# Reading a nanobody's interface with FluMu Ner

The target was Ner, a DNA-binding protein of the Mu-like prophage FluMu: MSVLEKPKKTAEQDWHRADILAELKKNGWSLRSLAKEGQVSYNTLKTVLDKSYPKMERLVANAIGVPPEVIWAGRFAERNKRPTLQHKY

The starting binder was a 117-residue nanobody: QLQLVESGGGLVQAGGSLRLSCTASGSALTMGWFRQGPGKEREFVASINRDGDGKYYVDSVKGRFTISRDNAKNTLYLQMNSLKSEDTAVYYCAAQISVLEPLFDHWGKGTRVTVSS

This is the structural model for those sequences.
Amino acid sequence: MSVLEKPKKTAEQDWHRADILAELKKNGWSLRSLAKEGQVSYNTLKTVLDKSYPKMERLVANAIGVPPEVIWAGRFAERNKRPTLQHKY
Amino acid sequence: QLQLVESGGGLVQAGGSLRLSCTASGSALTMGWFRQGPGKEREFVASINRDGDGKYYVDSVKGRFTISRDNAKNTLYLQMNSLKSEDTAVYYCAAQISVLEPLFDHWGKGTRVTVSS
Repeated sequence: MSVLEKPKKTAEQDWHRADILAELKKNGWSLRSLAKEGQVSYNTLKTVLDKSYPKMERLVANAIGVPPEVIWAGRFAERNKRPTLQHKY
Repeated sequence: QLQLVESGGGLVQAGGSLRLSCTASGSALTMGWFRQGPGKEREFVASINRDGDGKYYVDSVKGRFTISRDNAKNTLYLQMNSLKSEDTAVYYCAAQISVLEPLFDHWGKGTRVTVSS
């Protein structure tokens, strides 16, 4: 049930927004082109850089090629206080 | 359907090395390795983008594991050095075909790695 029984070895941290954008670019995406591909507005997708937004997190993660909990470890740690991890591999 | 076949698993002493391979039946976008230890959920280990210039690792393996791929052979590799007992797991190759689908929607059957003390 709880993830928090595990000790805090380091502060669980989201990637910096600059690193997210850099990794998107390395994979051939801008936020604008990814928003177009995902059929959402640029402003909607851009929100993920500032706020917890699971659907947009998955779109970005798919484009980069890592699970979203790798990119947003802090957001996922906070979510795990209520439900467990949403995705199974 | 894309098929993924892992090899290279085995028994190794702590501090040792193993190299895992995964041959795909066709090309894929991102490829990656996941592992499932006894009684645990499957966890992400590493991924590499199509061009090989984006490599990502879970913190517990950084500096010890190296992911690579050979697109001419449709083959993914994981070089595992400085192995620890907590690395004991079944290692699964996974692949992504489309950026619009869930990440890693194709999976191999896995190869077992056992690290003895």

The site included the target's helical residues E23, K26, N27 and N62, the nearby W29, and the G65–P67 loop. The binder's CDR2 region faced E23 and N27, its CDR3 gathered around N62, and its framework residue F44 lay against P67 and V70. Numbering is sequential along each chain and follows no antibody scheme. Every mutation was in the binder, and each design was compared with the template, the best design up to that point.

All structures and binding changes came from computational predictions, and none was measured.

## Around target N27 and the G65 loop

The first design was N49→H + D53→Y + L103→H. Binder N49 had hydrogen-bonded to target N27, D53 had grazed target K26, and L103 had lain along target N62 and G65–P67. The variant was predicted to be a worse binder than the template. No reliable pose emerged, so contacts could not explain the loss.

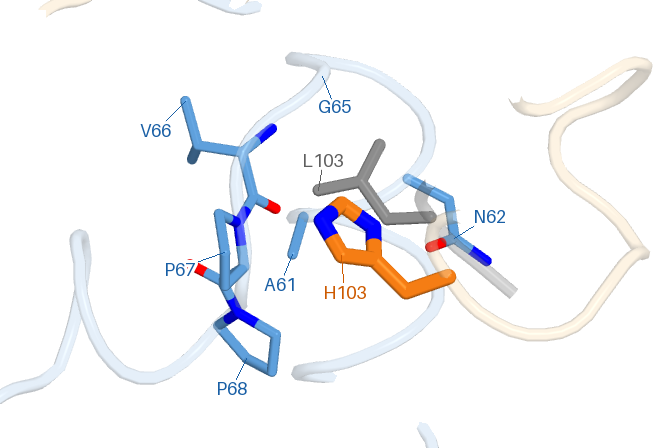
L103→H is shown near target N62 and G65–P68, with the old side chain gray, the new one orange and target residues blue. In every panel, a dashed line is a polar contact in that particular model; the text goes by what most predictions agree on, which may be fewer bonds.

N49→R + Y56→V replaced the same asparagine along with a tyrosine that had hydrogen-bonded to target E23 and rested on W15, I64 and V66. With both in place, the binder underperformed the template in the prediction. Its pose was uncertain. Valine may have been too short to cover the tyrosine's patch, although the arginine could also have contributed.

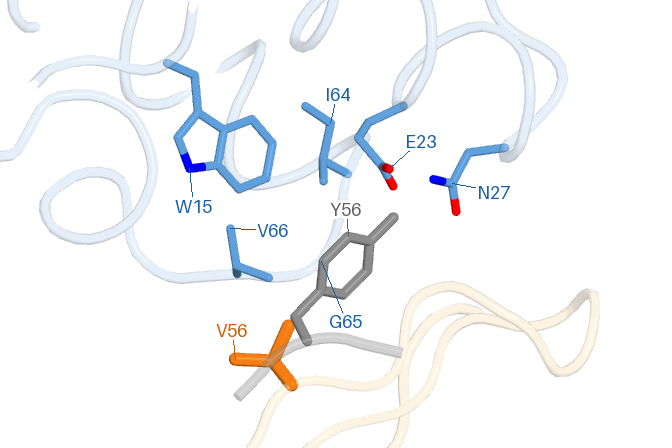
Y56→V is shown with target W15, E23, I64 and V66.

In T30→H + D53→Q + V99→L, the threonine had touched target G65, the aspartate had skimmed K26, and the valine had sat against W29, N62 and A63. The variant was computed to bind about as well as the template. Binder H30 hydrogen-bonded to the backbone of target N62 and A63, and L99 reached target E37. However, binder Q96 lost its bond to N62 and L100 left E37, so gains and losses may have cancelled.

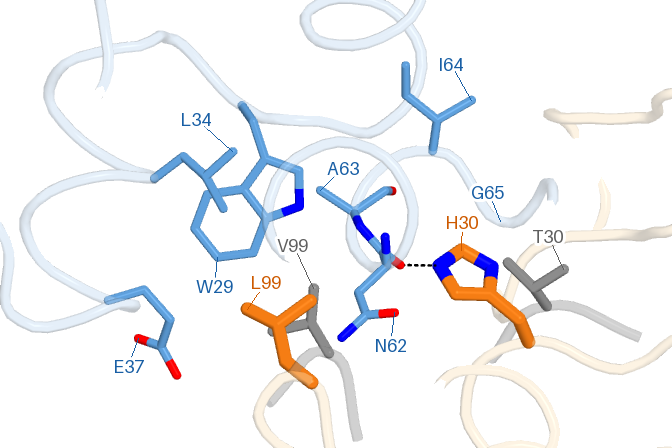
V99→L and T30→H appear beside target W29, E37 and N62–G65.

T30→I changed only the residue resting on target G65. It was modelled as an affinity-neutral change, and the template stayed. Isoleucine made the same contact, suggesting that the threonine hydroxyl mattered little.

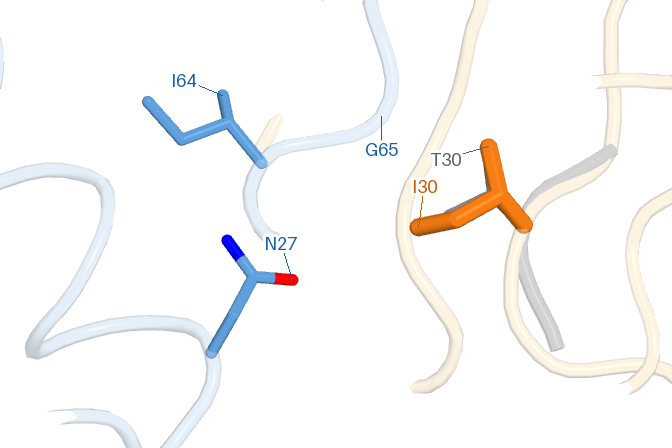
T30→I appears with target N27, I64 and G65.

E101→D shortened a residue whose backbone had hydrogen-bonded to target N62. The variant was expected to keep the template's affinity. A backbone bond need not depend on side-chain length, but the pose was too uncertain to confirm that it survived.

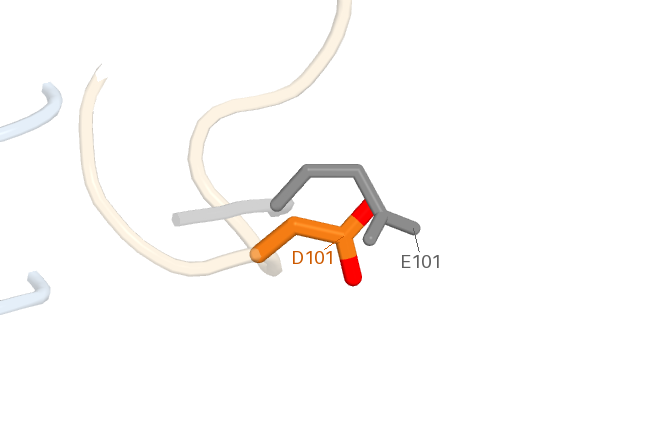
E101→D is shown with no target residue close enough to draw.

## Target K26 and the N62 helix

G54→P + L103→P replaced a glycine with no lasting target contact and the leucine that had covered target G65–P67 and bonded to N62 through its backbone. This variant was predicted to be a far better binder and became the template. Binder P54 settled against target K26 and N27. P103 still touched N62 but lost the hydrogen bond, while binder F104 reached G65 and binder F34 moved from target Y89 to P67. Proline restricts the backbone, so the loops may have been held in a more suitable shape, though neither mutation was tested alone.

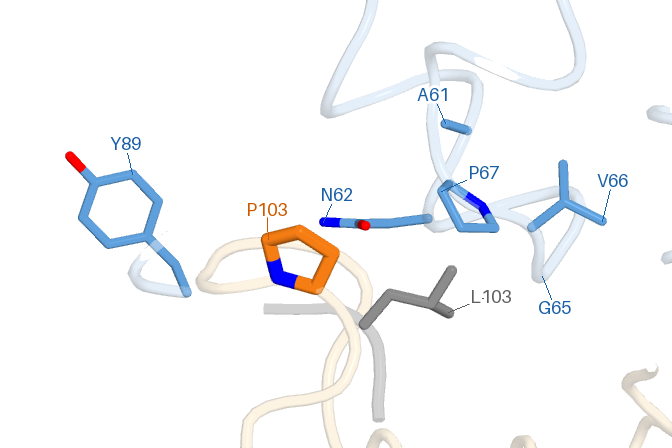
L103→P is shown beside target N62, G65–P67 and Y89.

V99→Q put an amide where valine had contacted target W29 and N62. With it in place, the modelled binder underperformed the template. Glutamine kept the W29 contact but lost both the packing and the backbone bond to N62. This largely nonpolar patch probably suited a hydrophobic side chain better.

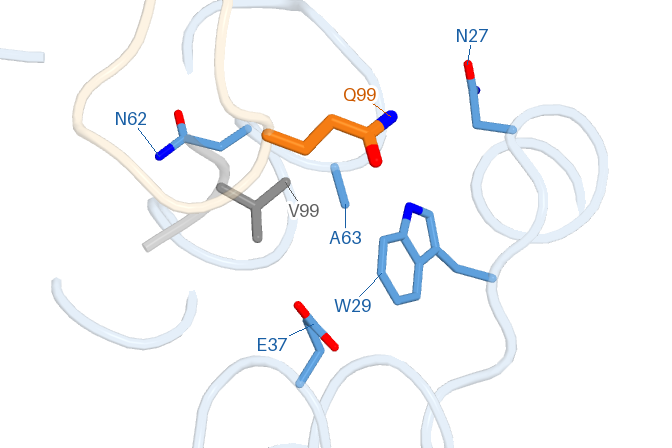
V99→Q appears among target W29, E37, N62 and A63.

S47→H + Y56→K replaced a serine bonded to the backbone of target G65 and the tyrosine, which by now bonded to both E23 and N27. The variant was computed to bind far worse. The pose shifted: binder H47 found no stable partner, K56 only brushed target E5, and binder F34 and F44 left P67. Losing the neighboring hydrogen bonds and the aromatic ring together probably unseated this side of the nanobody.

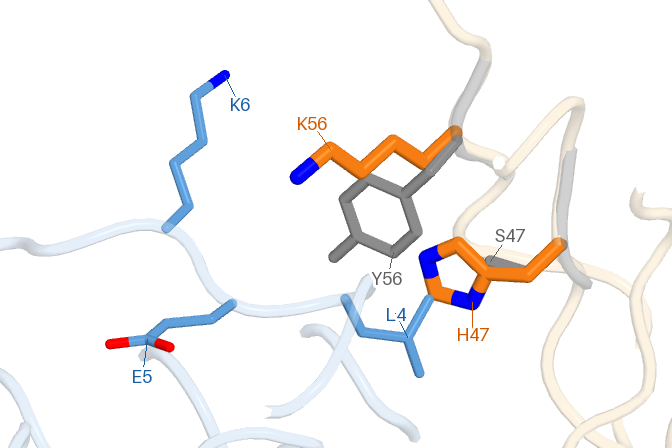
Y56→K and S47→H are shown near target L4, E5 and K6, with the old binder laid onto the new pose.

P54→Y + Q96→N altered the proline on target K26 and N27 and a glutamine bonded to the backbone of target N62. The pair was predicted to reduce affinity. Binder Y54 hydrogen-bonded to target E23 and N96 bonded to N62, but binder Y56 lost its bonds to E23 and N27. The new tyrosine may have competed with the existing one, a reminder that an added contact can cost a neighbor its own.

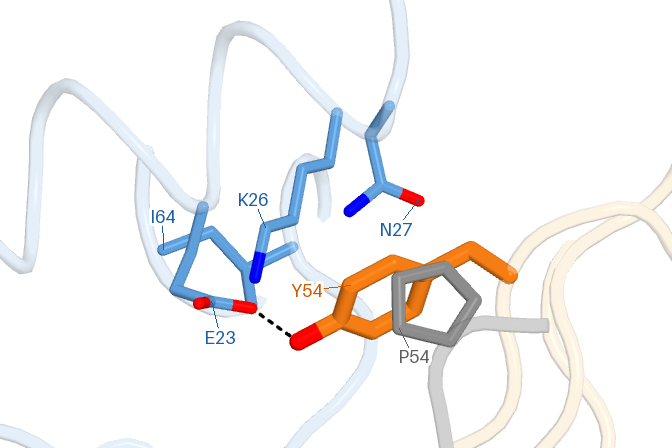
P54→Y appears with target E23, K26, N27 and I64.

Q96→I made that same glutamine, bonded to and resting on target N62, nonpolar. The variant was expected to gain affinity and became the template. Isoleucine stayed against N62 without the hydrogen bond. Binder V99 reached target L59, P103 reached target R58, and L100 moved from target E37 to G38. The branched side chain may have seated CDR3 better along the helix.

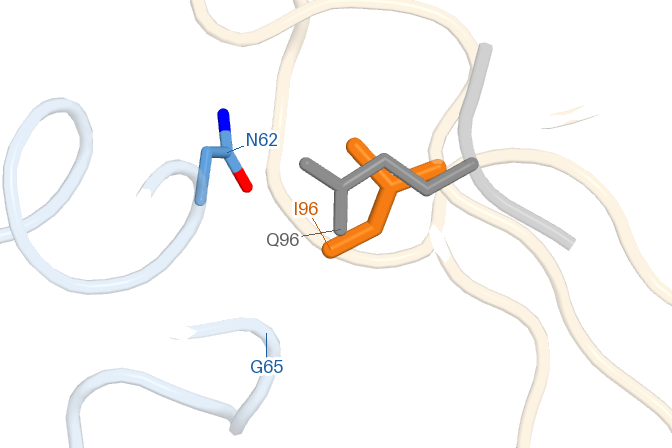
Q96→I is shown beside target N62 and G65.

## The E23 patch and the CDR3 contacts

In L29→I + S47→I + Y56→N, the leucine had only skimmed target N62, the serine had bonded to G65, and the tyrosine had spanned E23, N27, I64 and V66. The variant was predicted to be a far worse binder than the template. It had no dependable pose. Crowding at binder position 47 and loss of the ring at 56 were plausible causes, but remained conjecture.

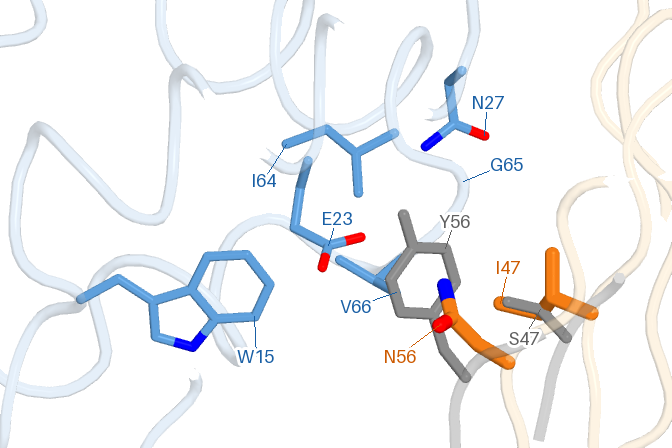
Y56→N and S47→I appear with target E23, N27 and I64–V66.

Y56→H + F104→I exchanged that tyrosine and a phenylalanine lying across target G65–P67. With these in place, the binder fell far short of the template in the prediction. Histidine kept the bond to target E23 but lost N27 and I64. Binder I104 touched target Y89 instead of the loop, and P103 lost R58, N62 and P68. The smaller residues apparently weakened separate parts of the interface at once.

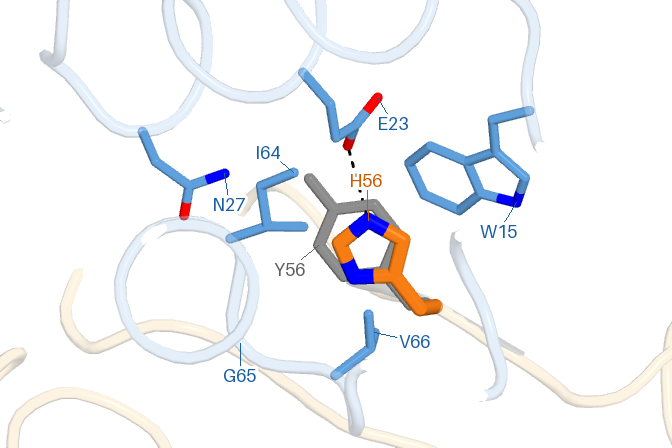
Y56→H is shown among target E23, N27, I64 and V66.

P103→G removed the ring that had touched target R58, N62 and P68. The variant was computed to bind about as well, and the template kept its proline. Glycine only grazed N62, so the ring's contacts seemed dispensable. This hinted that the earlier double-proline gain owed more to binder P54, or to removing L103.

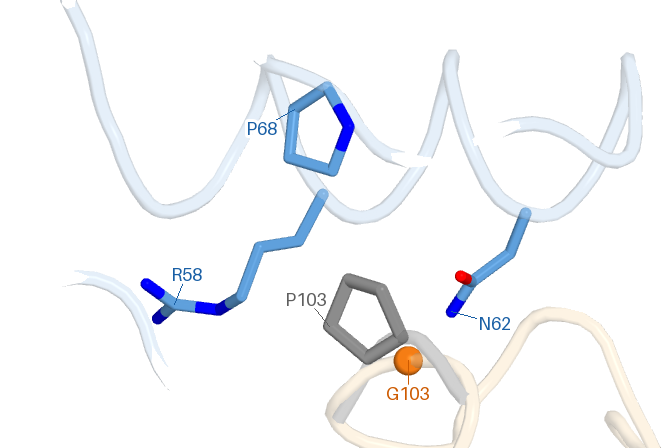
P103→G appears beside target R58, N62 and P68.

V99→F enlarged a residue nestled among target W29, L34, E37, L59, N62 and A63. It was modelled as affinity-neutral and was not carried forward. Phenylalanine kept the backbone bond to N62 but gave up L34 and L59, while binder S98 gained a backbone bond to N62. Taken with the leucine and glutamine designs, this suggested that hydrophobicity mattered more here than exact size.

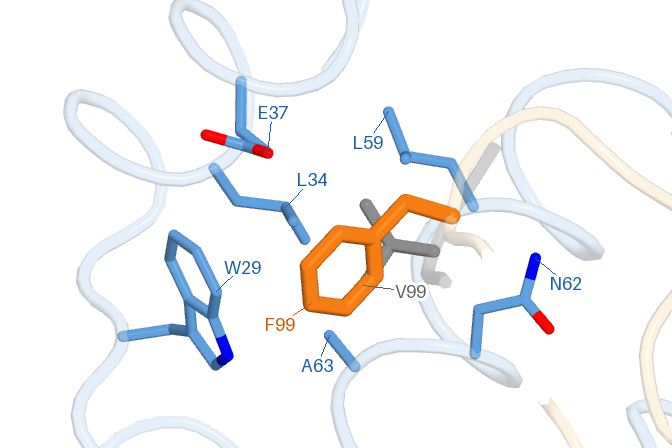
V99→F is shown with target W29, L34, E37, L59, N62 and A63.

Y56→F + S98→T + P103→Q changed the tyrosine bonded to target E23 and N27, a serine just touching N62, and the proline on R58, N62 and P68. The variant was expected to lose a great deal of affinity. Binder F56 still lay on the target but made neither hydrogen bond, T98 remained marginal, and Q103 kept only target P68. Since position 103 had tolerated glycine, the missing tyrosine hydroxyl was the likeliest cause, although this design did not isolate it.

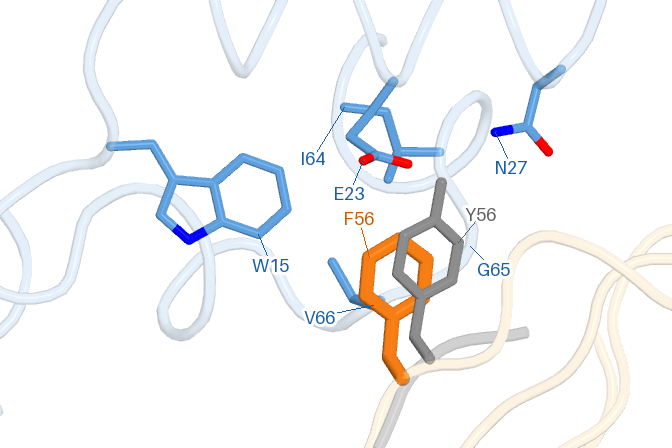
Y56→F appears among target W15, E23, N27, I64 and V66.

## The margins of the site

N49→Y placed a large ring where asparagine had hydrogen-bonded to target N27. The variant was predicted to be a worse binder than the template. Tyrosine lay against N27 and bonded to its backbone instead. The contacts did not clearly explain the loss, though the compact amide may have had the better geometry.

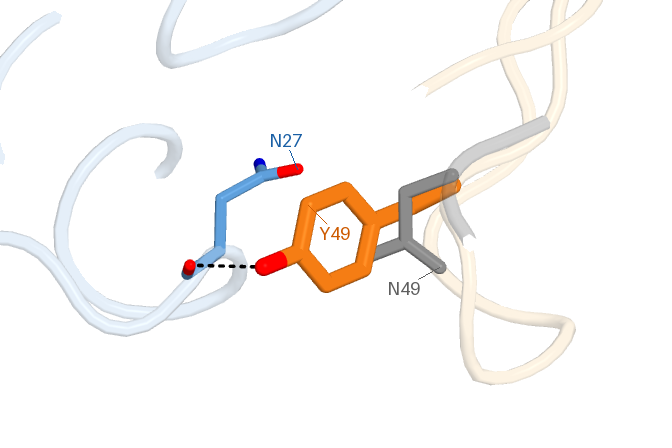
N49→Y is shown next to target N27.

In E101→H + F104→T, the glutamate's backbone had bonded to target N62 and the phenylalanine had covered G65–P67. With the pair in place, the modelled binder underperformed the template. The pose shifted, and although binder H101 kept the backbone bond, T104 had no lasting contact and P103 came away from the target. As in the design containing F104→I, this suggested that the aromatic ring helped hold down this end of CDR3.

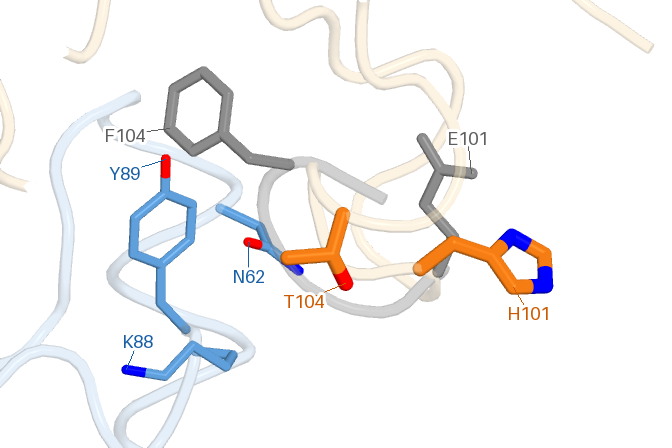
F104→T and E101→H appear with target N62, K88 and Y89, with the old binder laid onto the new pose.

L100→I moved the branch point of a side chain resting on target G38. The variant was computed to bind about as well, leaving the template unchanged. Isoleucine only brushed target E37 and G38, so close packing here probably contributed little.

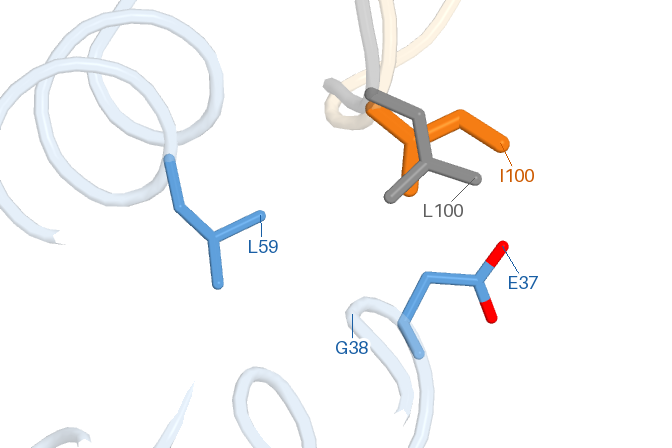
L100→I is shown near target E37, G38 and L59.

L29→Y + T30→I + D51→S replaced a leucine grazing target N62, the threonine on G65, and an aspartate with no stable target contact. The combination was predicted to enhance affinity and became the template. Binder Y29 hydrogen-bonded to target W29 and to the backbone of A63, against which it also lay. Binder I30 stayed on G65, and S51 found no partner. Because T30→I had been neutral on an earlier template, the tyrosine's reach and hydroxyl were the likeliest source of the gain, though it was never tested alone.

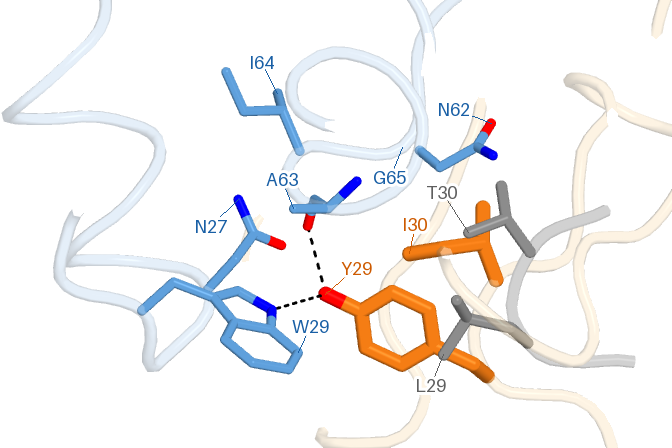
L29→Y and T30→I appear with target W29, N62, A63 and G65.

## The whole interface

The best design overall carried L29→Y + T30→I + D51→S + G54→P + Q96→I + L103→P. It was predicted to bind far better than the starting nanobody, with a confidently modelled interface.

Its sequence was: QLQLVESGGGLVQAGGSLRLSCTASGSAYIMGWFRQGPGKEREFVASINRSGDPKYYVDSVKGRFTISRDNAKNTLYLQMNSLKSEDTAVYYCAAIISVLEPPFDHWGKGTRVTVSS

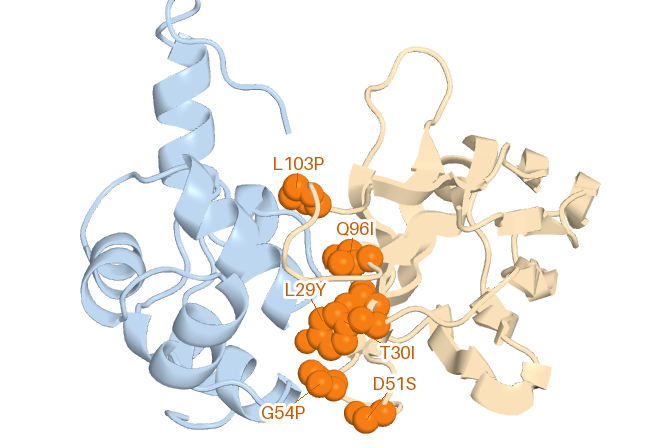
The final complex is shown with the target pale blue, the binder pale orange and the side chains that differ from the start as orange spheres.

On the side facing target E23 and N27, the predictions favored tyrosine at binder position 56, with its ring on target I64 and V66 and hydrogen bonds to E23 and N27. Every design that replaced it fared worse, although each also carried other mutations. Around it, they favored small polar residues at binder 47 and 49, bonding to target G65 and N27 respectively, and proline at 54 against target K26.

Along the target's N62 helix and the following loop, the predictions favored isoleucine at binder 96, a hydrophobic residue at 99, phenylalanine at 104, and probably tyrosine at 29. The backbone at binder 99 and 101 held target N62, while binder F34 and F44 covered P67. Binder positions 30, 100 and 103 tolerated some change. The changes to avoid were bulky residues at 47 or 49, a polar side chain at 99, loss of the ring at 104, and anything that removed or displaced the hydrogen bonds of binder Y56.